Scientist: The target is the Olsenella UPF0102 protein B5F73_01720, or possibly one domain of it: MCEVCLEVPVDSTRVGERWRVDPHELGRRGEAVAQRSLLARGWQVLGKNWRTGFGEVDIIAIDPDARLGTVSLIEVKTRLEGDDGEEILPEMAVDDRRQRRYLNAANLFLQANDWASVVRFDVIAITVSKDGVAHLHHVKDAYGIDG

The starting minibinder is: SRRKRRIRKILKKLRYLYVRIVDMLEDLLYDAEKKGEKGKEAVKAIKKMIESMDEIFTKIFKFLNKLLQ

Backbone model:
């Protein structure tokens, strides 16, 4: 299920107050943590917040362990512990509309980038605990899991 | 090998440090953005500091990850 699990500290004095009242900031900070986690793991980040006619892709990146020509389209989901602490981890959060959106984005990406031959879909799930630790779970090939 | 294990340990510590430092800068950026026009110069300076941190650590991570290959 989880291929990469990370613990990243955040400023605990601000977790419960700032992020509870500003969910847009929670999402932005989660995407920033995810991006920097990828960079630290040797990934090459090609783009962020790529807007297509089919929706927005949070991160576009190359996994250094993947075969040449593979690009990952990555969705980042961030939430605070205590609301729905169990639901952010399961791949069951992926629905048909999101999968179709990513497949359409993948076709657009492949048409524009002849170096790419395979598109992989990943989910990075981040749960920020009450004690100020972000737990990051990177699920590789999340939309291709035995559906 | 023992050398690669040591490099992985260093990478883990540097990743922790990198994300922590940038997270503190992101807090400062958020506070500066809330000040609107009065925080405009601080926003510019903090964004530049974040860019510099990303550039420096990207080079460090690229080098160290190459040693693991």
């Amino acid at each position: 299920m989880c291929e990469v699990c990370l613990e990243v500290p955040v400023d605990s004095t601000r977790v419960g107050e700032r992020w509870r009242v500003d969910p847009h900031e929670l999402g932005r900070r989660g995407e920033a943590v995810a991006q920097r986690s990828l960079l630290a793991r040797g990934w090459q980040v090609l783009g962020k917040n790529w807007r297509t006619g089919f929706g927005e892709v949070d991160i576009i990146a190359i996994d250094p362990d993947a075969r040449l020509g593979t690009v990952s389209l990555i969705e980042v989901k961030t939430r605070l512990e205590g609301d729905d602490g169990e639901e952010i981890l399961p791949e069951m959060a992926v629905d048909d509309r999101r999968q179709r959106r990513y497949l359409n984005a993948a076709n657009l990406f492949l048409q524009a980038n002849d170096w790419a031959s395979v598109v992989r879909f990943d989910v990075i799930a981040i749960t920020v605990s009450k004690d100020g630790v972000a737990h990051l779970h990177h699920v590789k090939d999340a939309y291709g899991i035995d559906g | 090998s023992r050398r690669k294990r040591r490099i992985r340990k260093i990478l883990k510590k540097l990743r922790y440090l990198y994300v922590r430092i940038v997270d503190m800068l992101e807090d400062l950026l958020y506070d500066a953005e809330k000040k609107g026009e009065k925080g405009k110069e601080a926003v510019k300076a903090i964004k530049k500091m974040i860019e510099s941190m990303d550039e420096i650590f990207t080079k460090i991570f690229k080098f160290l990850n190459k040693l693991l290959q």

Colleague: Every structure and binding effect we discuss is computed, not measured.

Scientist: The first round makes binder substitutions p.Val19Phe in helix 1, and p.Lys62Gln and p.Asn65Tyr in helix 2. Val19 rests against target Val8, Lys62 has no steady partner, and Asn65 grazes target Ala40, Arg41 and Gly42. Is binding tighter or looser?

Colleague: Much tighter, by prediction, so this becomes the current lead. Phe19 spans target Val8, Pro9, Arg36 and Ser37. Tyr65 meets target Gly42 and Pro64 and hydrogen-bonds to target Asp65, while Gln62 brushes target Trp43. The rings probably bury more surface, though no substitution can be credited alone.

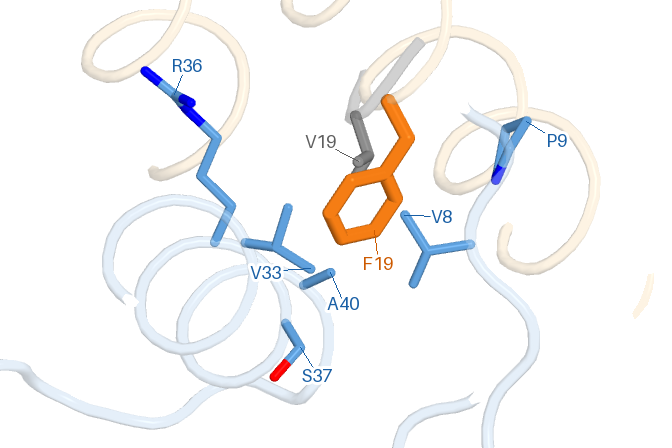
p.Val19Phe, with the old side chain gray, the new one orange, and target residues including Val8, Pro9 and Arg36 blue. Here and below, any dashes link polar atoms that lie close in one sampled model; the text goes by what most predictions agree on, which may be fewer bonds.

Scientist: Next come p.Leu11Tyr and p.Glu26Gln in helix 1. Leu11 has no steady contact, while Glu26 salt-bridges target Arg28 and Arg36. True or false: this outperforms the current lead.

Colleague: False, it is predicted to do far worse. No reliable binding pose emerges. Removing a negative charge beside arginines may be responsible, but the tyrosine could contribute.

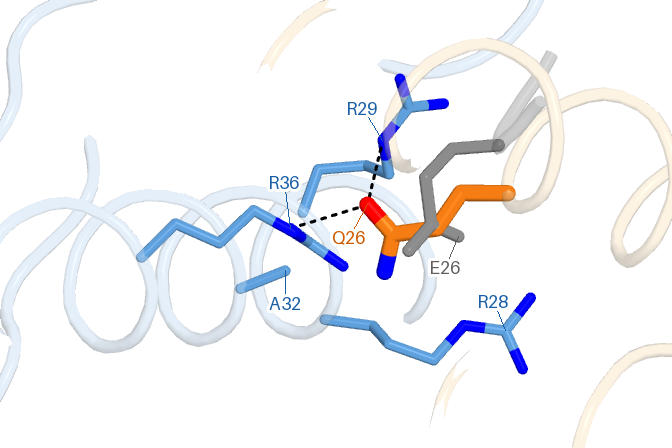
p.Glu26Gln beside target Arg28, Arg29 and Arg36.

Scientist: How do you rate p.Val22Asp with p.Tyr30Asn? In helix 1, Val22 touches target Arg36, and Tyr30 lies against target Arg18 and Glu25 and hydrogen-bonds to target Asp22.

Colleague: They hurt predicted binding badly. The binder cannot be placed with confidence, perhaps because small polar side chains replace two packing surfaces.

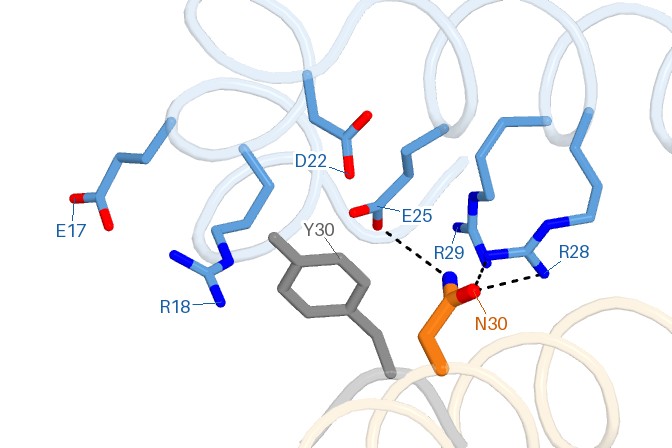
p.Tyr30Asn near target Arg18, Asp22 and Glu25.

Scientist: Classify p.Phe19Asp with p.Arg20Phe. Phe19 covers the patch around target Val8, and neighboring Arg20 touches target Pro9.

Colleague: Strongly affinity-reducing, as modelled. There is no dependable pose, but putting a carboxylate on a largely nonpolar patch is probably costly.

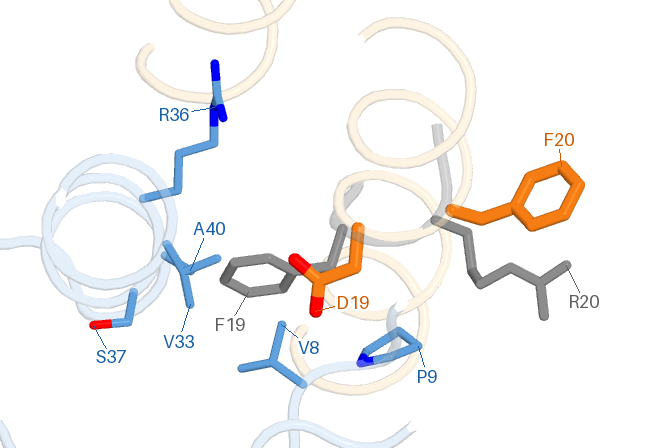
p.Phe19Asp and p.Arg20Phe overlaid on the earlier pose, near target Val8, Pro9 and Arg36.

Scientist: p.Glu26Asp shortens the acid bridging target Arg28 and Arg36. Is binding diminished?

Colleague: Yes, predicted binding falls. Asp26 keeps target Arg29 and Arg36 but loses the bridge to target Arg28, and binder Asp31 loses one to target Arg14. Reach seems to matter alongside charge.

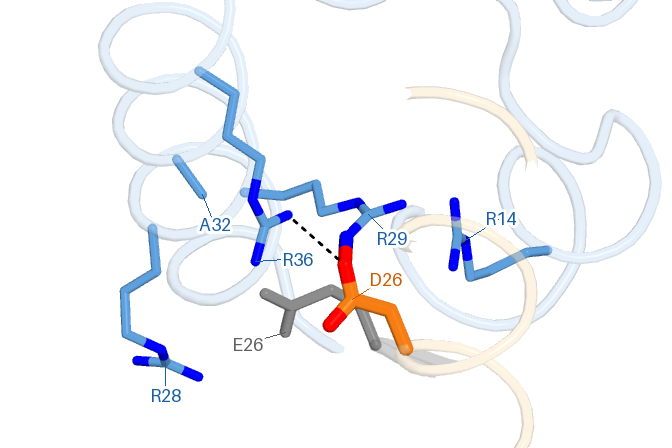
p.Glu26Asp among target Arg28, Arg29 and Arg36.

Scientist: I only have budget for improvements. Does p.Arg15Gln with p.Gln69Lys qualify? Arg15, in helix 1, touches target Ala40 and hydrogen-bonds to its backbone, while terminal Gln69 grazes target Asp65.

Colleague: It qualifies: computed binding improves, and both are kept. Gln15 preserves those contacts, Lys69 brushes target Pro64, and Phe19 gains target Ala40. Less positive charge near target Arg41 might explain it.

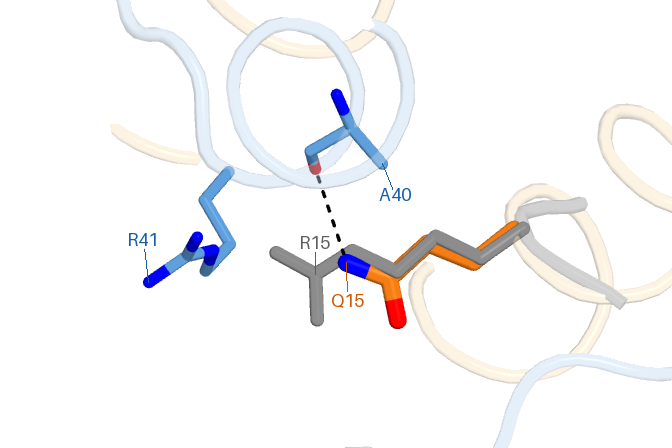
p.Arg15Gln beside target Ala40 and Arg41.

Scientist: Now p.Tyr18Asp and p.Asp27Tyr, in helix 1. Tyr18 leans on target Arg36. Asp27 bridges target Arg18 and Arg29, though it sits near the like-charged target Asp11. Tighter or looser?

Colleague: Far looser in the prediction, with no convincing pose. Losing ring packing and salt bridges together is a plausible cause.

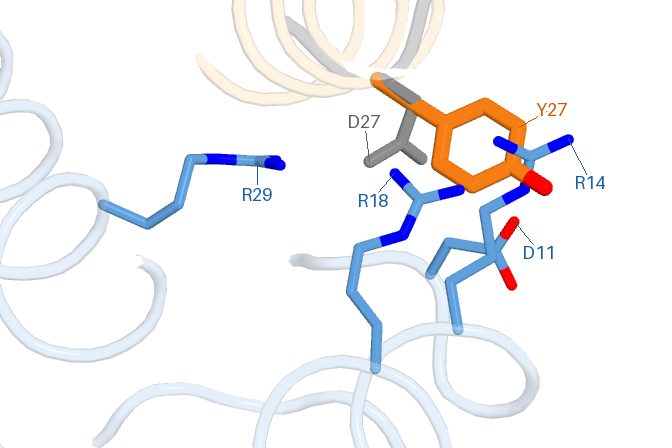
p.Asp27Tyr overlaid on the earlier pose, near target Asp11, Arg14, Arg18 and Arg29.

Scientist: Take p.Gln15Met, p.Val22Phe and p.Asp31Tyr, whose original residues contact target Ala40, Arg36 and Arg18, respectively. True or false: this beats the current lead.

Colleague: False, it is expected to fall far short. Met15 loses the backbone hydrogen bond, Tyr31 trades a salt bridge for a glancing touch, and Phe22 finds no new partner. The lost polar interactions may outweigh any added nonpolar surface.

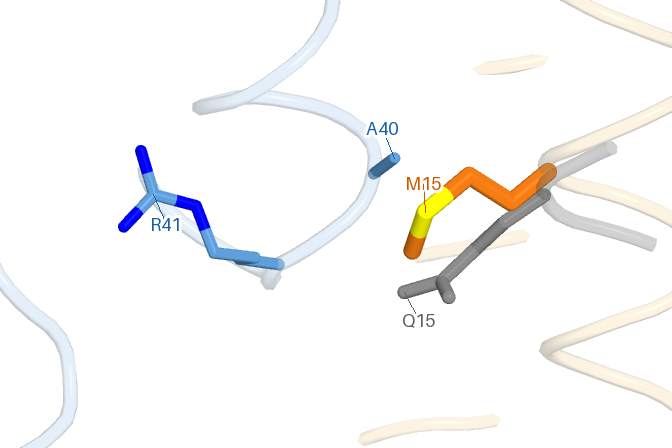
p.Gln15Met beside target Ala40 and Arg41.

Scientist: Rate p.Asp27Tyr paired with p.Gln62Glu. Asp27 has its arginine bridges, and Gln62 rests on target Gly42.

Colleague: The pair hurts modelled binding greatly. Tyr27 merely lies against target Arg18, and Glu62 has no steady contact. Binder Glu26, Tyr30 and Asp31 each lose a polar interaction too, suggesting that Asp27 supports a wider network.

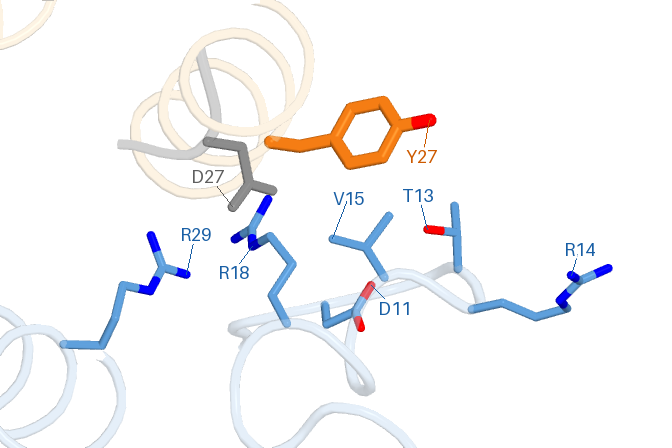
p.Asp27Tyr among target Arg14, Arg18 and Arg29.

Scientist: How would you classify p.Tyr18Gln with p.Tyr65Val? Tyr18 contacts target Arg36, and Tyr65 now covers target Arg41 and Gly42.

Colleague: Affinity-reducing, by prediction. Gln18 only skims target Arg36, and Val65 retains just target Gly42. The binder shifts, losing contacts with target Val8 and Pro9, so one or both rings may help seat it.

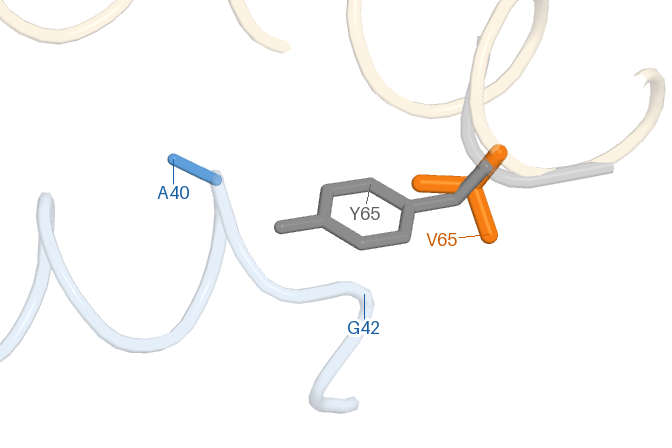
p.Tyr65Val near target Ala40 and Gly42, with the old binder overlaid on the new pose.

Scientist: This round has p.Leu11Lys and p.Val22Ile. Leu11 grazes target Ala40, and Val22 meets target Arg36. Is binding diminished?

Colleague: Yes, computed binding weakens. Lys11 has no steady partner, Ile22 keeps the same one, and Tyr65 exchanges target Arg41 for target Pro64 and Asp65. These contacts don't clearly explain the decline.

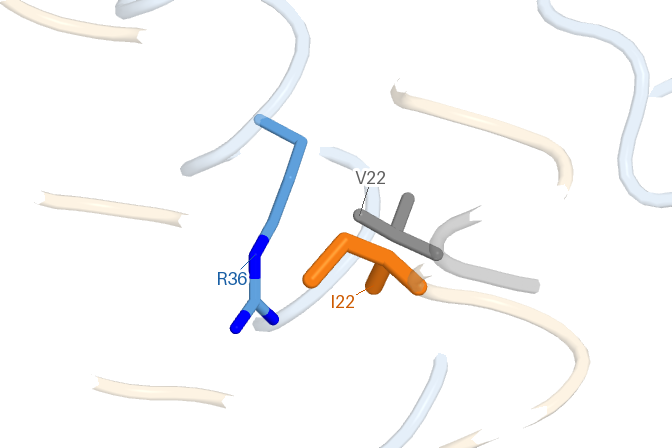
p.Val22Ile beside target Arg36.

Scientist: Does p.Phe19Leu earn a place in my budget? The ring touches target Val8, Pro9, Arg36, Ser37 and Ala40.

Colleague: No, predicted binding drops sharply. Leucine reaches only target Val8 and Arg36. Hydrophobicity alone appears insufficient, since this patch seems to need the ring's breadth.

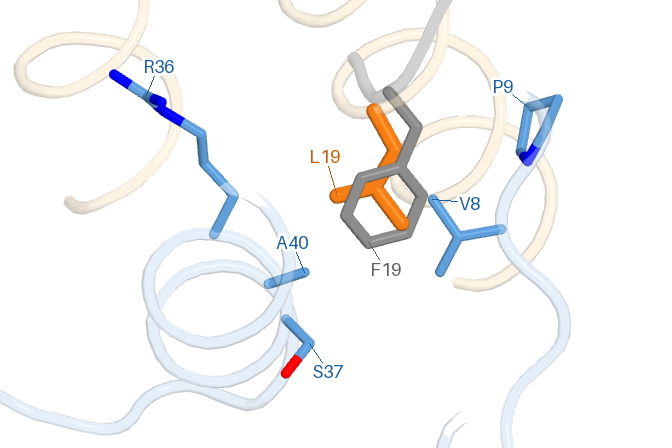
p.Phe19Leu among target Val8, Pro9, Arg36, Ser37 and Ala40.

Scientist: What about p.Tyr16Phe in helix 1 and p.Phe61Tyr in helix 2? Tyr16 sits against target Pro9, and Phe61 against target Leu39 and Ala40. Tighter or looser?

Colleague: Much looser, as modelled. Both rings keep their partners, although Phe19 loses target Ala40. That hardly explains so large an effect.

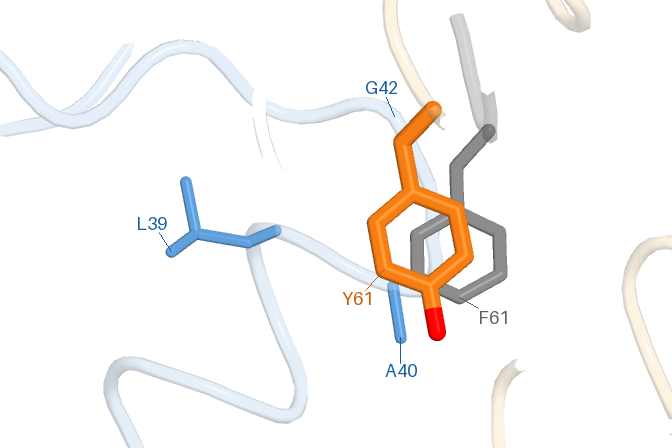
p.Phe61Tyr near target Leu39, Ala40 and Gly42.

Scientist: Consider p.Tyr18Phe and p.Asp23Asn. Tyr18 touches target Arg36. Asp23, also in helix 1, contacts target Val10, salt-bridges target Arg29 and hydrogen-bonds to target Asp11's backbone. True or false: this outperforms the current lead.

Colleague: True, by prediction, and both carry forward. Phe18 adds target Leu39, which may suit a less polar ring. Asn23 hydrogen-bonds to target Arg29 and target Pro9's backbone, and perhaps avoids repulsion from target Asp11. Their contributions can't be separated.

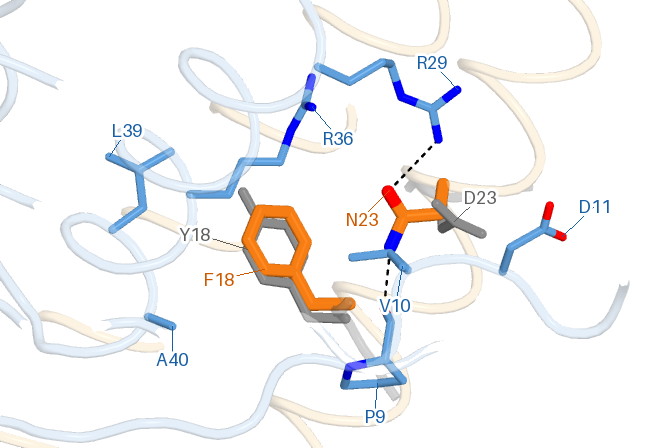
p.Asp23Asn and p.Tyr18Phe near target Pro9, Arg29, Arg36 and Leu39.

Scientist: Rate p.Phe19Tyr with p.Leu29Met. Phe19 occupies its broad patch, and Leu29, further along helix 1, grazes target Arg28.

Colleague: They hurt expected binding. Met29 remains peripheral, while Tyr19 meets target Val10, Val33 and Arg36 in a shifted pose that costs binder Gln15 and Tyr16 their usual contacts. The added hydroxyl may fit the original site poorly.

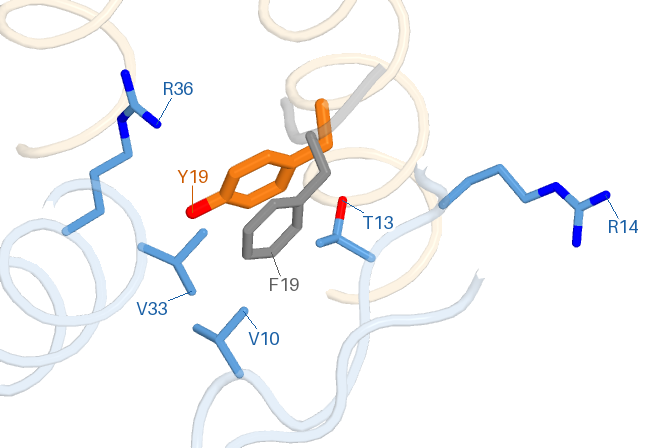
p.Phe19Tyr near target Val10, Val33 and Arg36, with the old binder overlaid on the new pose.

Scientist: p.Glu26Asp returns on the current lead, where Glu26 still bridges target Arg28 and Arg36. Your classification?

Colleague: Predicted to be affinity-reducing again. The bridge to target Arg28 disappears, as does a hydrogen bond from Asn23 to target Arg29. That supports a need for glutamate's length.

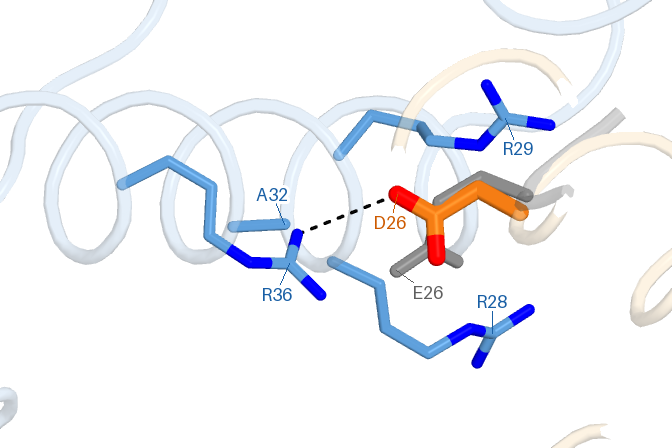
p.Glu26Asp with target Arg28, Arg29, Ala32 and Arg36.

Scientist: p.Val22Gly removes a side chain resting on target Arg36. Is binding diminished?

Colleague: No, predicted binding is enhanced, making this the current lead. Gly22 scarcely meets that arginine, but Glu26 now nestles against target Ala32 and Arg36 and gains a backbone hydrogen bond with target Arg28. Glycine usually destabilizes helices, yet here the space may permit a closer fit.

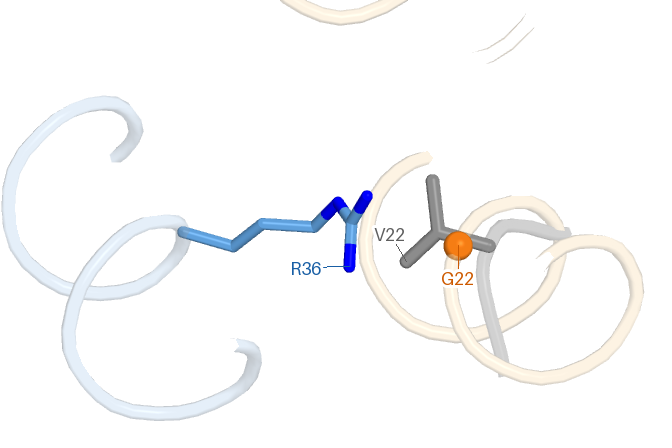
p.Val22Gly beside target Arg36.

Scientist: Would p.Glu26Tyr, p.Tyr30Asn and p.Phe61Val together merit my budget? Glu26 holds its arginines, Tyr30 contacts target Arg18 and Glu25, and Phe61 covers target Leu39 and Ala40.

Colleague: No, computed binding falls steeply, and no trustworthy pose remains. Losing salt bridges and two rings probably removes too much support.

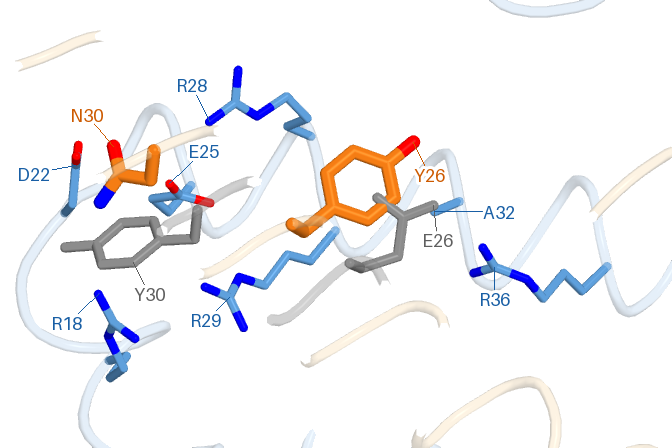
p.Glu26Tyr and p.Tyr30Asn near target Arg18, Glu25, Arg28 and Arg36.

Scientist: p.Gly22Glu puts an acid where glycine just brushes target Arg36. Tighter or looser?

Colleague: Looser, by prediction. Glu22 does salt-bridge target Arg36, but Glu26 loses its packing there, Asn23 its hydrogen bond to target Pro9, and binder Thr58 its contact with target Leu39. Bulk apparently costs more than the bridge repays.

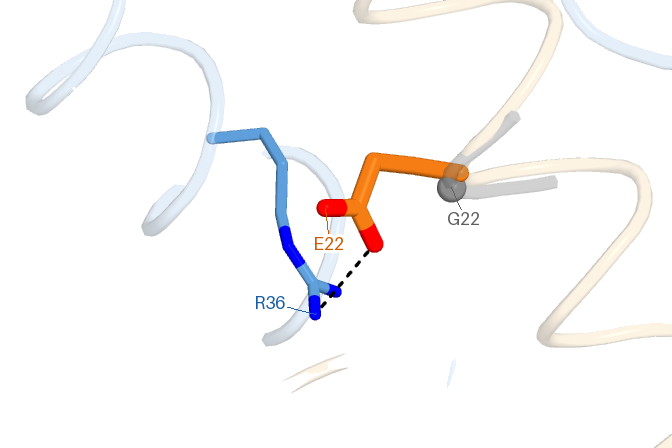
p.Gly22Glu beside target Arg36.

Scientist: Which design is best overall?

Colleague: The one carrying p.Arg15Gln, p.Tyr18Phe, p.Val19Phe, p.Val22Gly, p.Asp23Asn, p.Lys62Gln, p.Asn65Tyr and p.Gln69Lys. It has a confidently modelled interface and is predicted to bind far better than the start: SRRKRRIRKILKKLQYLFFRIGNMLEDLLYDAEKKGEKGKEAVKAIKKMIESMDEIFTKIFQFLYKLLK

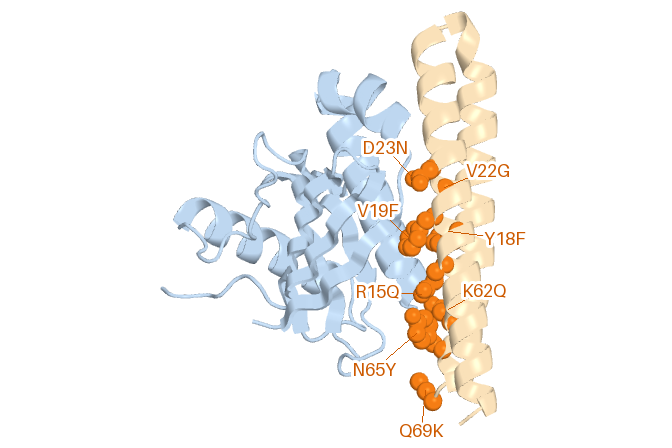
The final complex, with the target pale blue, the binder pale orange, and side chains differing from the start as orange spheres.

Scientist: So what does this target want from a binder?

Colleague: The predictions favor acids facing its arginines and rings covering its nonpolar patches. Single substitutions give the clearest evidence: phenylalanine at binder position 19 to span target Val8, Pro9 and Ala40, glutamate at binder 26 to reach target Arg28 and Arg36, and glycine at binder 22 to leave room.

Combined substitutions give less certain support for the binder's acidic Asp27 and Asp31, its neutral hydrogen-bonding Gln15 and Asn23, and its rings at Tyr16, Phe18, Tyr30, Phe61 and Tyr65.

The predictions argue against shortening binder Glu26, replacing those acids with tyrosine, shrinking the interface rings or crowding position 22. Even exchanges between phenylalanine and tyrosine deserve checking site by site.